# Replacements in a nanobody against a YCII-related protein

The target is a YCII-related domain-containing protein from Hyphomicrobiales.

Target sequence: MITYFVVQSFTLGSRGAFIADDPVPATGAEHARRLAEKLAANKAGVIAFSRSGDQATGEFEDATVLFISGDLPTEVEEAIAA

Starting nanobody (both chains are numbered sequentially): EVQLVESGGGLVQPGGSLRLSCAASGRTLILGTMGWFRQAPGQEREFVALINLPIGTTDYSDSAKGRFTISRDNAKNTVYLQMNSLKPEDTGVYFCAADNAFRSGYDYWGQGTQVTVSS

Predicted complex (target, then binder):
């Protein structure tokens, strides 16, 4: 089992479409939340999450959402709602 | 909706190499996991390799370690499996799979590409 933490932010482009920034790995849940809070000040939207998975089978559990701020692209919102 | 199309399979001699490609379309898969699975006739589908798309880390089954390498292009739309030192037991249909990042299970599967390792 492995667990990883990611912060993904989005910027609005000149036509109002979301542009995904490079994702940022974090060392833990609190680090991810703090980084996401910092990014939220200057980004259209931010999500921090973690995932745990089994390296032997390649199967991952549902992501745990750690922080959301602002607006997210529709495809990201749909993935979370599922 | 995501569509996955595998390519690069074929017939190769033992010890040979092949490079499989998985092209993704429909939407960008920036947050999830993509992987390769394989299935030989009469056997269950088994895990081969995965790549975590946001952070780029990779993992391999015991049978793939040291011989196979999973990678991703800069456009983030194509995932590759470089297979070296191929053995007859690597024969099977290789499937590309992807998840939606937030739900367990691989929801998206390609149709598969045949790999045959035979002398």
């Amino acid at each position: 089992m492995i667990t990883y933490f990611v912060v993904q932010s989005f910027t609005l482009g000149s036509r109002g479409a979301f542009i995904a920034d490079d994702p940022v790995p974090a060392t833990g849940a609190e680090h991810a939340r703090r980084l996401a809070e910092k990014l939220a000040a200057n980004k259209a939207g931010v999500i921090a999450f973690s995932r745990s998975g089994d390296q032997a089978t390649g199967e991952f559990e549902d992501a745990t959402v750690l922080f959301i701020s602002g607006d997210l692209p529709t495809e990201v919102e749909e993935a979370i709602a599922a | 909706e995501v569509q996955l199309v595998e390519s690069g399979g074929g017939l190769v001699q033992p010890g040979g190499s092949l490079r499989l490609s998985c092209a993704a379309s429909g939407r960008t898969l920036i947050l999830g996991t993509m992987g390769w699975f394989r299935q030989a006739p009469g056997q269950e589908r088994e895990f081969v390799a995965l790549i975590n798309l946001p952070i780029g880390t990779t993992d391999y089954s015991d049978s793939a370690k040291g011989r196979f390498t999973i990678s991703r292009d800069n456009a983030k739309n194509t995932v590759y499996l470089q297979m070296n030192s191929l053995k007859p037991e690597d024969t099977g249909v290789y499937f590309c799979a992807a998840d939606n990042a937030f739900r367990s299970g691989y929801d998206y599967w390609g149709q598969g590409t045949q790999v045959t390792v035979s002398s």

All structures and binding outcomes here are computed predictions, and none has been measured.

## Trial 1: Ala101 to Met

Predicted affinity following Ala101 to Met in the binder's CDR3 is essentially unchanged. Methionine reaches target Ala79, but the backbone hydrogen bond to target Arg51 disappears, so gain and loss may cancel. The starting design remains the baseline, the best design so far.

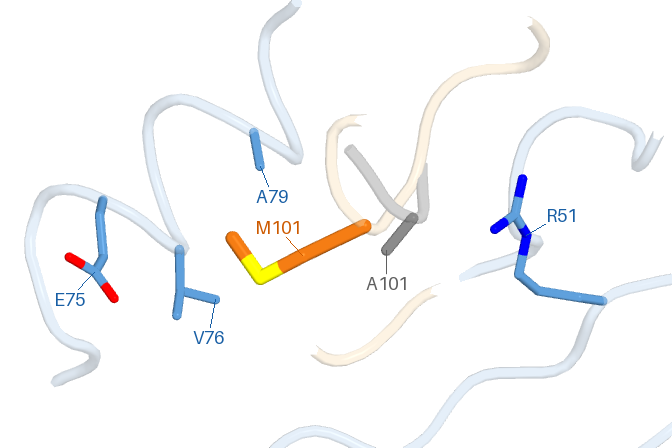
Ala101 to Met near target Arg51 and Ala79, with the old side chain gray, the new one orange and target residues blue. In every panel, a dashed line is a polar contact in that particular model; the text follows the consensus of the predictions, so the two can differ.

## Trial 2: Thr33 to Ala

Should Thr33 to Ala be adopted in CDR1, the target is expected to be held about equally tightly. Threonine only grazes target Tyr4, Arg51 and Phe60, and alanine grazes just Arg51, suggesting that threonine contributes little. The baseline stands.

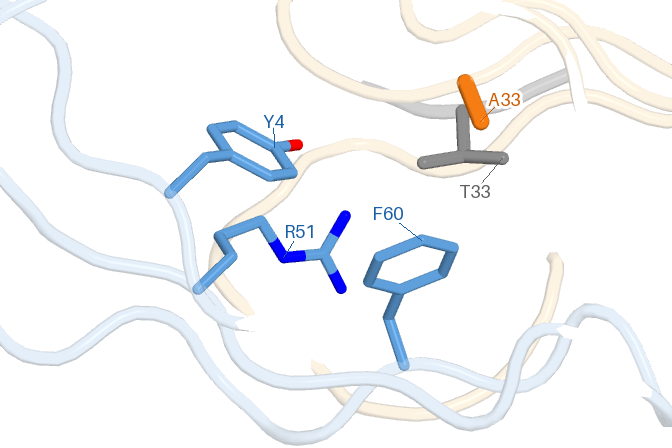
Thr33 to Ala, with target Tyr4, Arg51 and Phe60.

## Trial 3: Gly105 to Val

Gly105 to Val in CDR3 is predicted to reduce affinity. Glycine brushes target Phe60, whereas valine finds no stable partner, and binder Arg103 loses its hydrogen bond to target Ala82. A branched residue may restrict a loop that needs glycine's backbone freedom. Glycine stays.

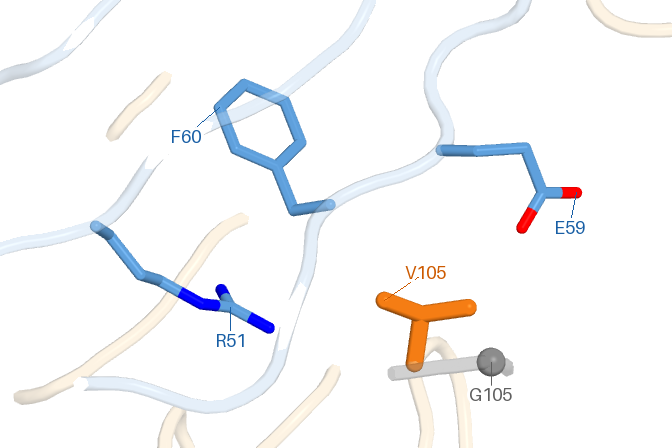
Gly105 to Val, with target Arg51, Glu59 and Phe60.

## Trial 4: Ser104 to Tyr

In this model, Ser104 to Tyr in CDR3 appears to leave the binder worse at binding. Serine lies against target Glu61 and hydrogen-bonds through its backbone to target Asp62. The tyrosine variant cannot be placed reliably, so crowding by the ring is only a guess. It is discarded.

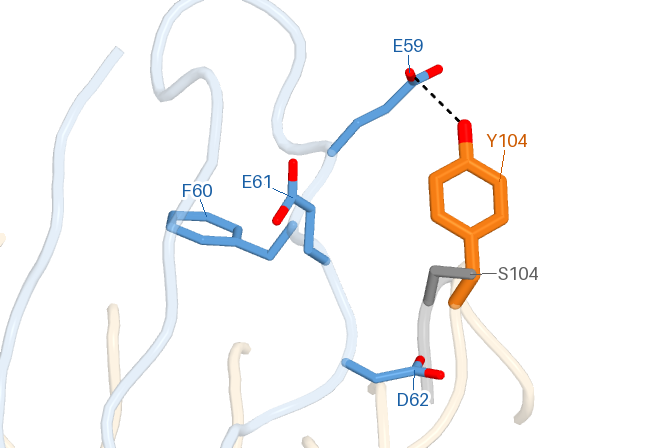
Ser104 to Tyr, with target Phe60, Glu61 and Asp62.

## Trial 5: Arg103 to Met

Computed affinity following Arg103 to Met in CDR3 turns out lower. Arginine rests on target Ala82 and hydrogen-bonds to its backbone. Methionine lacks a side-chain donor and settles on target Ala79 instead, apparently a poor exchange for that polar link. Arginine is retained.

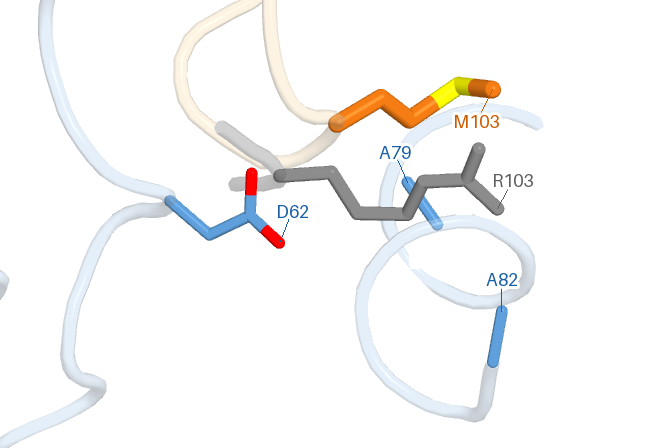
Arg103 to Met, with target Asp62, Ala79 and Ala82.

## Trial 6: Leu50 to Asp and Asn100 to Gly

With Leu50 to Asp in CDR2 and Asn100 to Gly in CDR3, the target is expected to be held more weakly. Position 50 leaves target Gly58, position 100 leaves target Ala79, and binder framework residue Phe47 loses target Ala56, Thr57 and Gly58. A charge may disrupt this nonpolar packing, but the replacements' effects cannot be separated. Neither is kept.

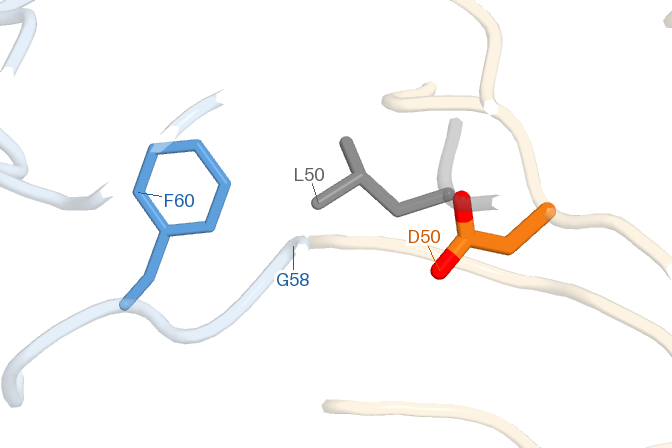
Leu50 to Asp, with target Gly58 and Phe60.

## Trial 7: Ile30 to Leu

Ile30 to Leu in CDR1 is computed to be roughly affinity-neutral. Isoleucine only skims target Gln8, Phe10 and Ala20, and its isomer makes no lasting contact, so probably little is at stake. The baseline is unchanged.

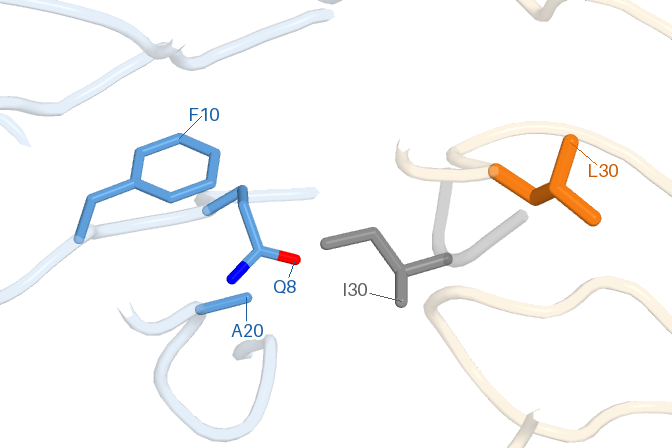
Ile30 to Leu, with target Gln8, Phe10 and Ala20.

## Trial 8: Ser104 to Asn

Ser104 to Asn leaves the modelled binder worse at binding. The backbone bond to target Asp62 survives, but the packing on target Glu61 goes, as does binder Arg103's bond to target Ala82. Together with the tyrosine result, this suggests that larger side chains fit poorly here. Serine stays.

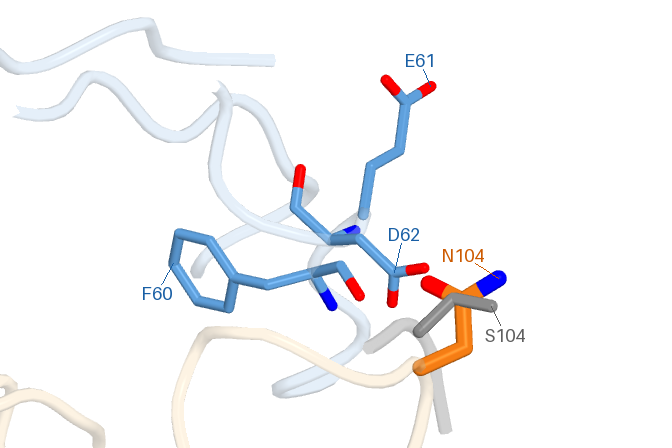
Ser104 to Asn, with target Phe60, Glu61 and Asp62.

## Trial 9: Asn100 to Met

Predicted affinity following Asn100 to Met is lower. Asparagine sits against target Ala79, while methionine merely brushes target Arg51, and binder Arg103 again loses its bond to target Ala82. Asparagine may help position CDR3, which would also fit the earlier glycine variant. It is retained.

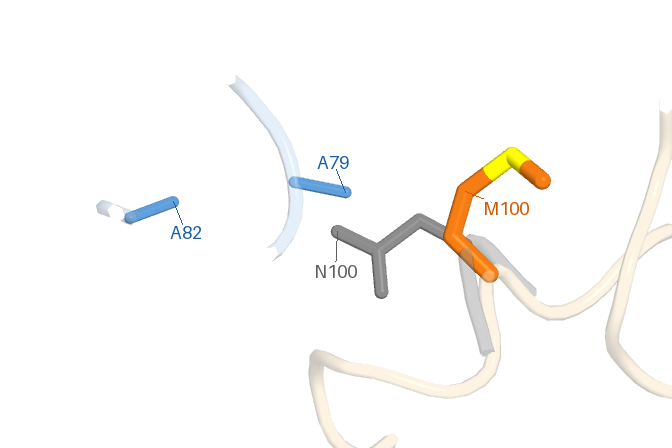
Asn100 to Met, with target Ala79 and Ala82.

## Trial 10: Leu31 to Thr

Should Leu31 to Thr be adopted in CDR1, the predicted hold on the target is about the same. The smaller, more polar threonine gives up leucine's contacts with target Gln8, Phe49 and Val76. Binder Leu29 and Arg103 gain target Pro73 and Ala79, respectively, perhaps compensating. The baseline stands.

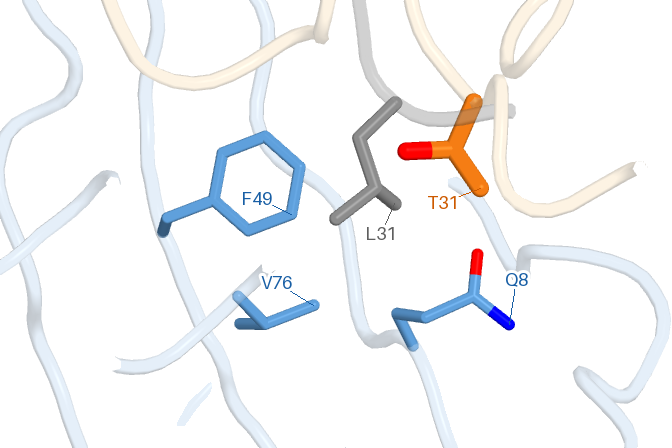
Leu31 to Thr, with target Gln8, Phe49 and Val76.

## Trial 11: Ala101 to Val and Tyr106 to Asp

The CDR3 pair Ala101 to Val and Tyr106 to Asp is predicted to reduce affinity. In the baseline, alanine's backbone bonds to target Arg51, and tyrosine covers target Gly58 and hydrogen-bonds to its backbone. Aspartate lacks that ring and hydroxyl, but the variant's pose is too uncertain to establish a cause. Both are dropped.

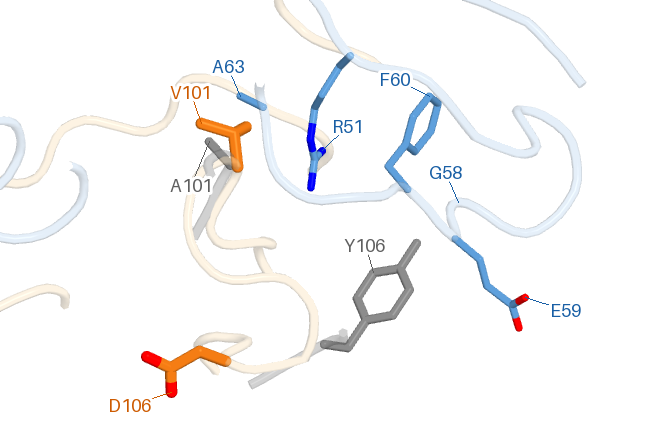
Ala101 to Val and Tyr106 to Asp, with target Arg51, Gly58 and Phe60.

## Trial 12: Pro54 to Leu

In this model, Pro54 to Leu in CDR2 appears to leave the binder better at binding. Leucine keeps proline's contacts with target Val6 and Pro23 and extends to Tyr4 and Phe49, plausibly covering these hydrophobic strand residues more fully. The pose also shifts: binder Asn100 gains a backbone bond to target Arg51, while binder Leu31 leaves target Gln8 and Phe49. This variant becomes the baseline.

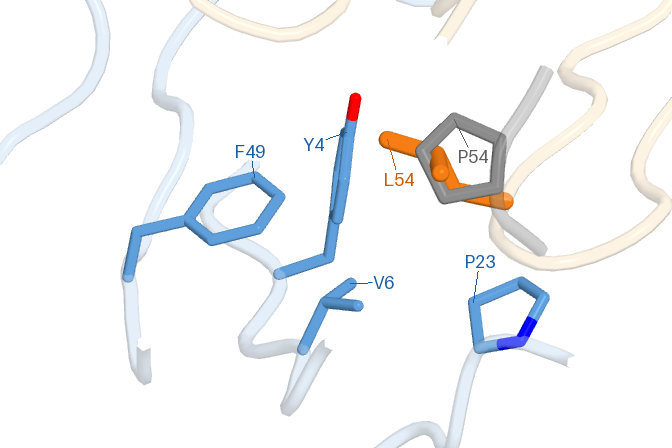
Pro54 to Leu, with target Tyr4, Val6, Pro23 and Phe49.

## Trial 13: Thr33 to Ile

Computed affinity following Thr33 to Ile turns out higher. Threonine only grazes target Gly58 and Phe60, whereas isoleucine packs against the Phe60 ring. Since alanine made little difference, added nonpolar reach is the likely benefit, even though binder Asn52's hydrogen bond and Leu54's packing with target Tyr4 are lost. Ile33 joins Leu54 in the baseline.

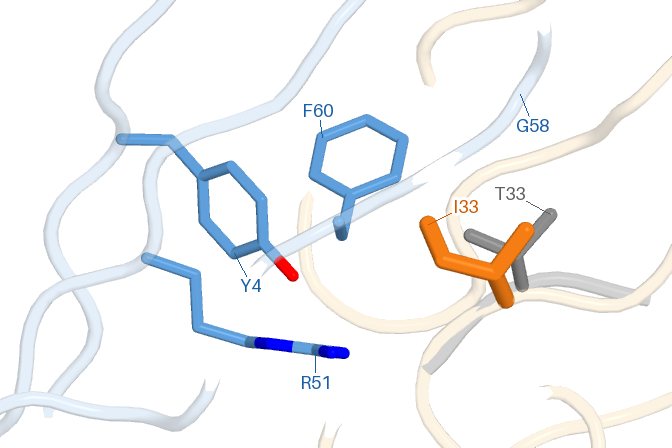
Thr33 to Ile, with target Tyr4, Gly58 and Phe60.

## Trial 14: Leu50 to Ile and Leu53 to Ile

With Leu50 to Ile and Leu53 to Ile in CDR2, the target is expected to be held far more weakly. Position 50 loosens from target Gly58, position 53 loses its faint touch on target Pro23, and binder Phe47 leaves target Thr57 and Gly58. As in the aspartate variant, leucine's shape at 50 may matter for this packing, though neither replacement is isolated. Both are discarded.

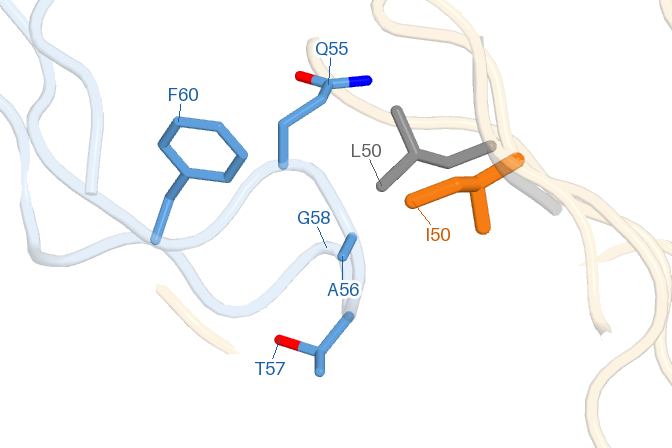
Leu50 to Ile, with target Gln55, Thr57 and Gly58.

## Trial 15: Leu54 to Phe and Ser104 to Gly

Leu54 to Phe with Ser104 to Gly is predicted to reduce affinity sharply. Phenylalanine keeps leucine's target partners and adds Tyr4, but binder Ile55 loses target Pro25. Glycine retains the backbone bond to target Asp62, while giving up the Glu61 packing and the side-chain bond to Asp62 that serine makes in this baseline. Either replacement could be responsible, and neither is kept.

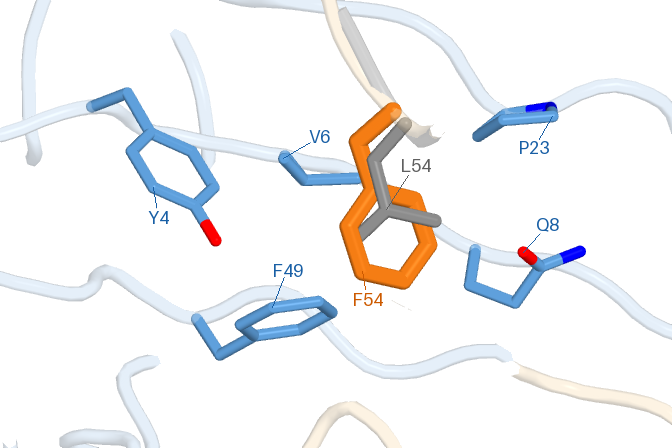
Leu54 to Phe, with target Tyr4, Val6, Pro23 and Phe49.

## Trial 16: Arg27 to His and Phe102 to Ser

Arg27 to His in CDR1 with Phe102 to Ser in CDR3 leaves the modelled binder much worse at binding. Histidine loses arginine's salt bridge with target Glu75. Serine preserves backbone pairing with target Ala63 but vacates the hydrophobic site formed by target Phe49, Ala63, Val76, Ala79 and Ile80. Both losses plausibly matter, in unknown proportions. The baseline stands.

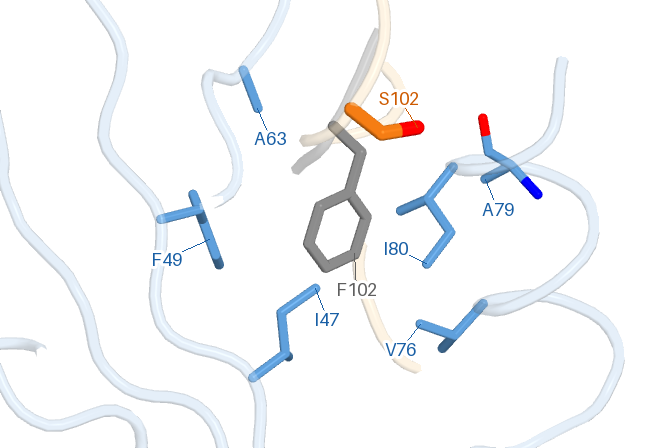
Phe102 to Ser, with target Phe49, Ala63, Val76, Ala79 and Ile80.

## Trial 17: Asp99 to Tyr

Predicted affinity following Asp99 to Tyr in CDR3 is far lower. Aspartate forms a salt bridge with target Arg51, whereas the uncharged tyrosine leans on target Gly58. CDR1 contacts also rearrange, but the lost charge pairing is the likeliest cause. Aspartate stays.

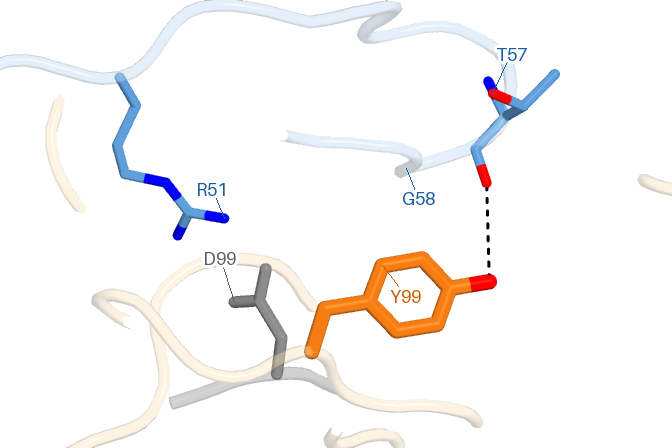
Asp99 to Tyr, with target Arg51, Thr57 and Gly58.

## Trial 18: Leu54 to Ile and Gly105 to Ser

Should Leu54 to Ile and Gly105 to Ser be adopted, the target is expected to be held much more weakly. Isoleucine keeps target Val6 and Pro23 but misses Phe49. Serine, like valine before it, loses glycine's light contact with target Phe60. Shorter reach and a more constrained loop could each contribute. Neither replacement is carried forward.

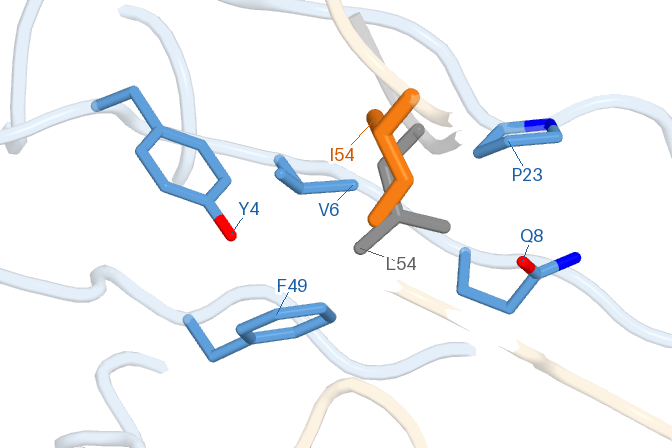
Leu54 to Ile, with target Val6, Pro23 and Phe49.

## Trial 19: Leu29 to Tyr and Ala101 to Met

Leu29 to Tyr in CDR1 with Ala101 to Met is predicted to enhance affinity. Leucine touches target Pro73, whereas tyrosine spans target Phe10, Ala20, Glu75 and Val76 and hydrogen-bonds to Glu75, as binder Ile30 leaves target Gln8 and Phe10. Methionine keeps the contacts alanine now makes with target Phe49 and Arg51. Its earlier neutral result points toward tyrosine as the main contributor, although that was on a different baseline. Both are adopted.

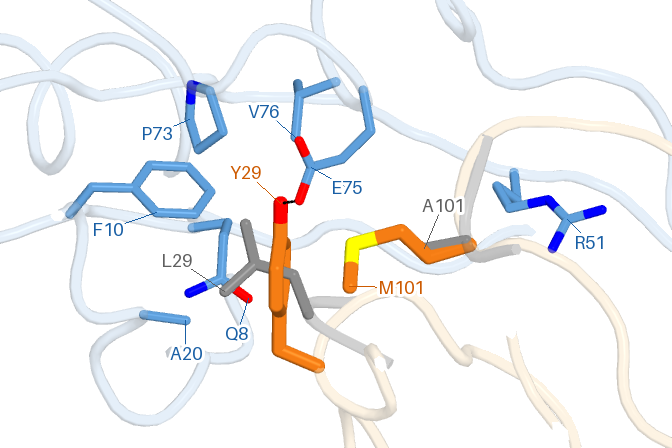
Leu29 to Tyr and Ala101 to Met, with target Phe10, Ala20, Arg51, Glu75 and Val76.

## Final design and the target's preferences

The best design carries Leu29 to Tyr, Thr33 to Ile, Pro54 to Leu and Ala101 to Met. It is predicted to bind far better than the starting nanobody, with a confidently modelled interface.

Final sequence: EVQLVESGGGLVQPGGSLRLSCAASGRTYILGIMGWFRQAPGQEREFVALINLLIGTTDYSDSAKGRFTISRDNAKNTVYLQMNSLKPEDTGVYFCAADNMFRSGYDYWGQGTQVTVSS

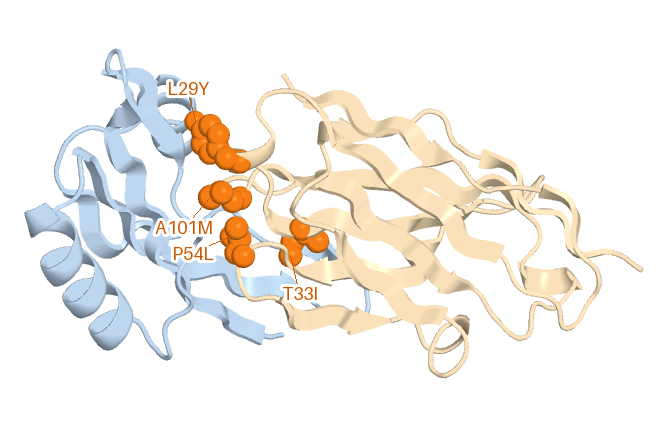
The whole final complex, with the target pale blue, the binder pale orange and side chains that differ from the start as orange spheres.

The predictions favor nonpolar side chains that reach the target's hydrophobic surfaces. Binder Leu54 covers target Val6, Pro23 and Phe49, binder Ile33 meets target Phe60, and binder Phe102 sits between the target's strands and its Val76 to Ile80 helical face. Binder Tyr29 offers a ring to target Phe10 and Val76 and a hydrogen bond to Glu75. Binder Phe47, Leu50 and Tyr106 gather around target Gly58.

They also favor complementary polar groups: an acid at binder position 99 for target Arg51, arginine at 27 for target Glu75, and arginine at 103 for target Asp62 and Ala82. Within CDR3, Asn100, Ser104 and Gly105 appear best left alone.

The changes to avoid, on these predictions, are removing those charges and enlarging binder positions 104 or 105. Shrinking Phe102 or swapping Leu50 or Leu54 for the other side chains tried also looks unfavorable, although that evidence, like the evidence for Arg27 and Tyr106, comes only from paired replacements.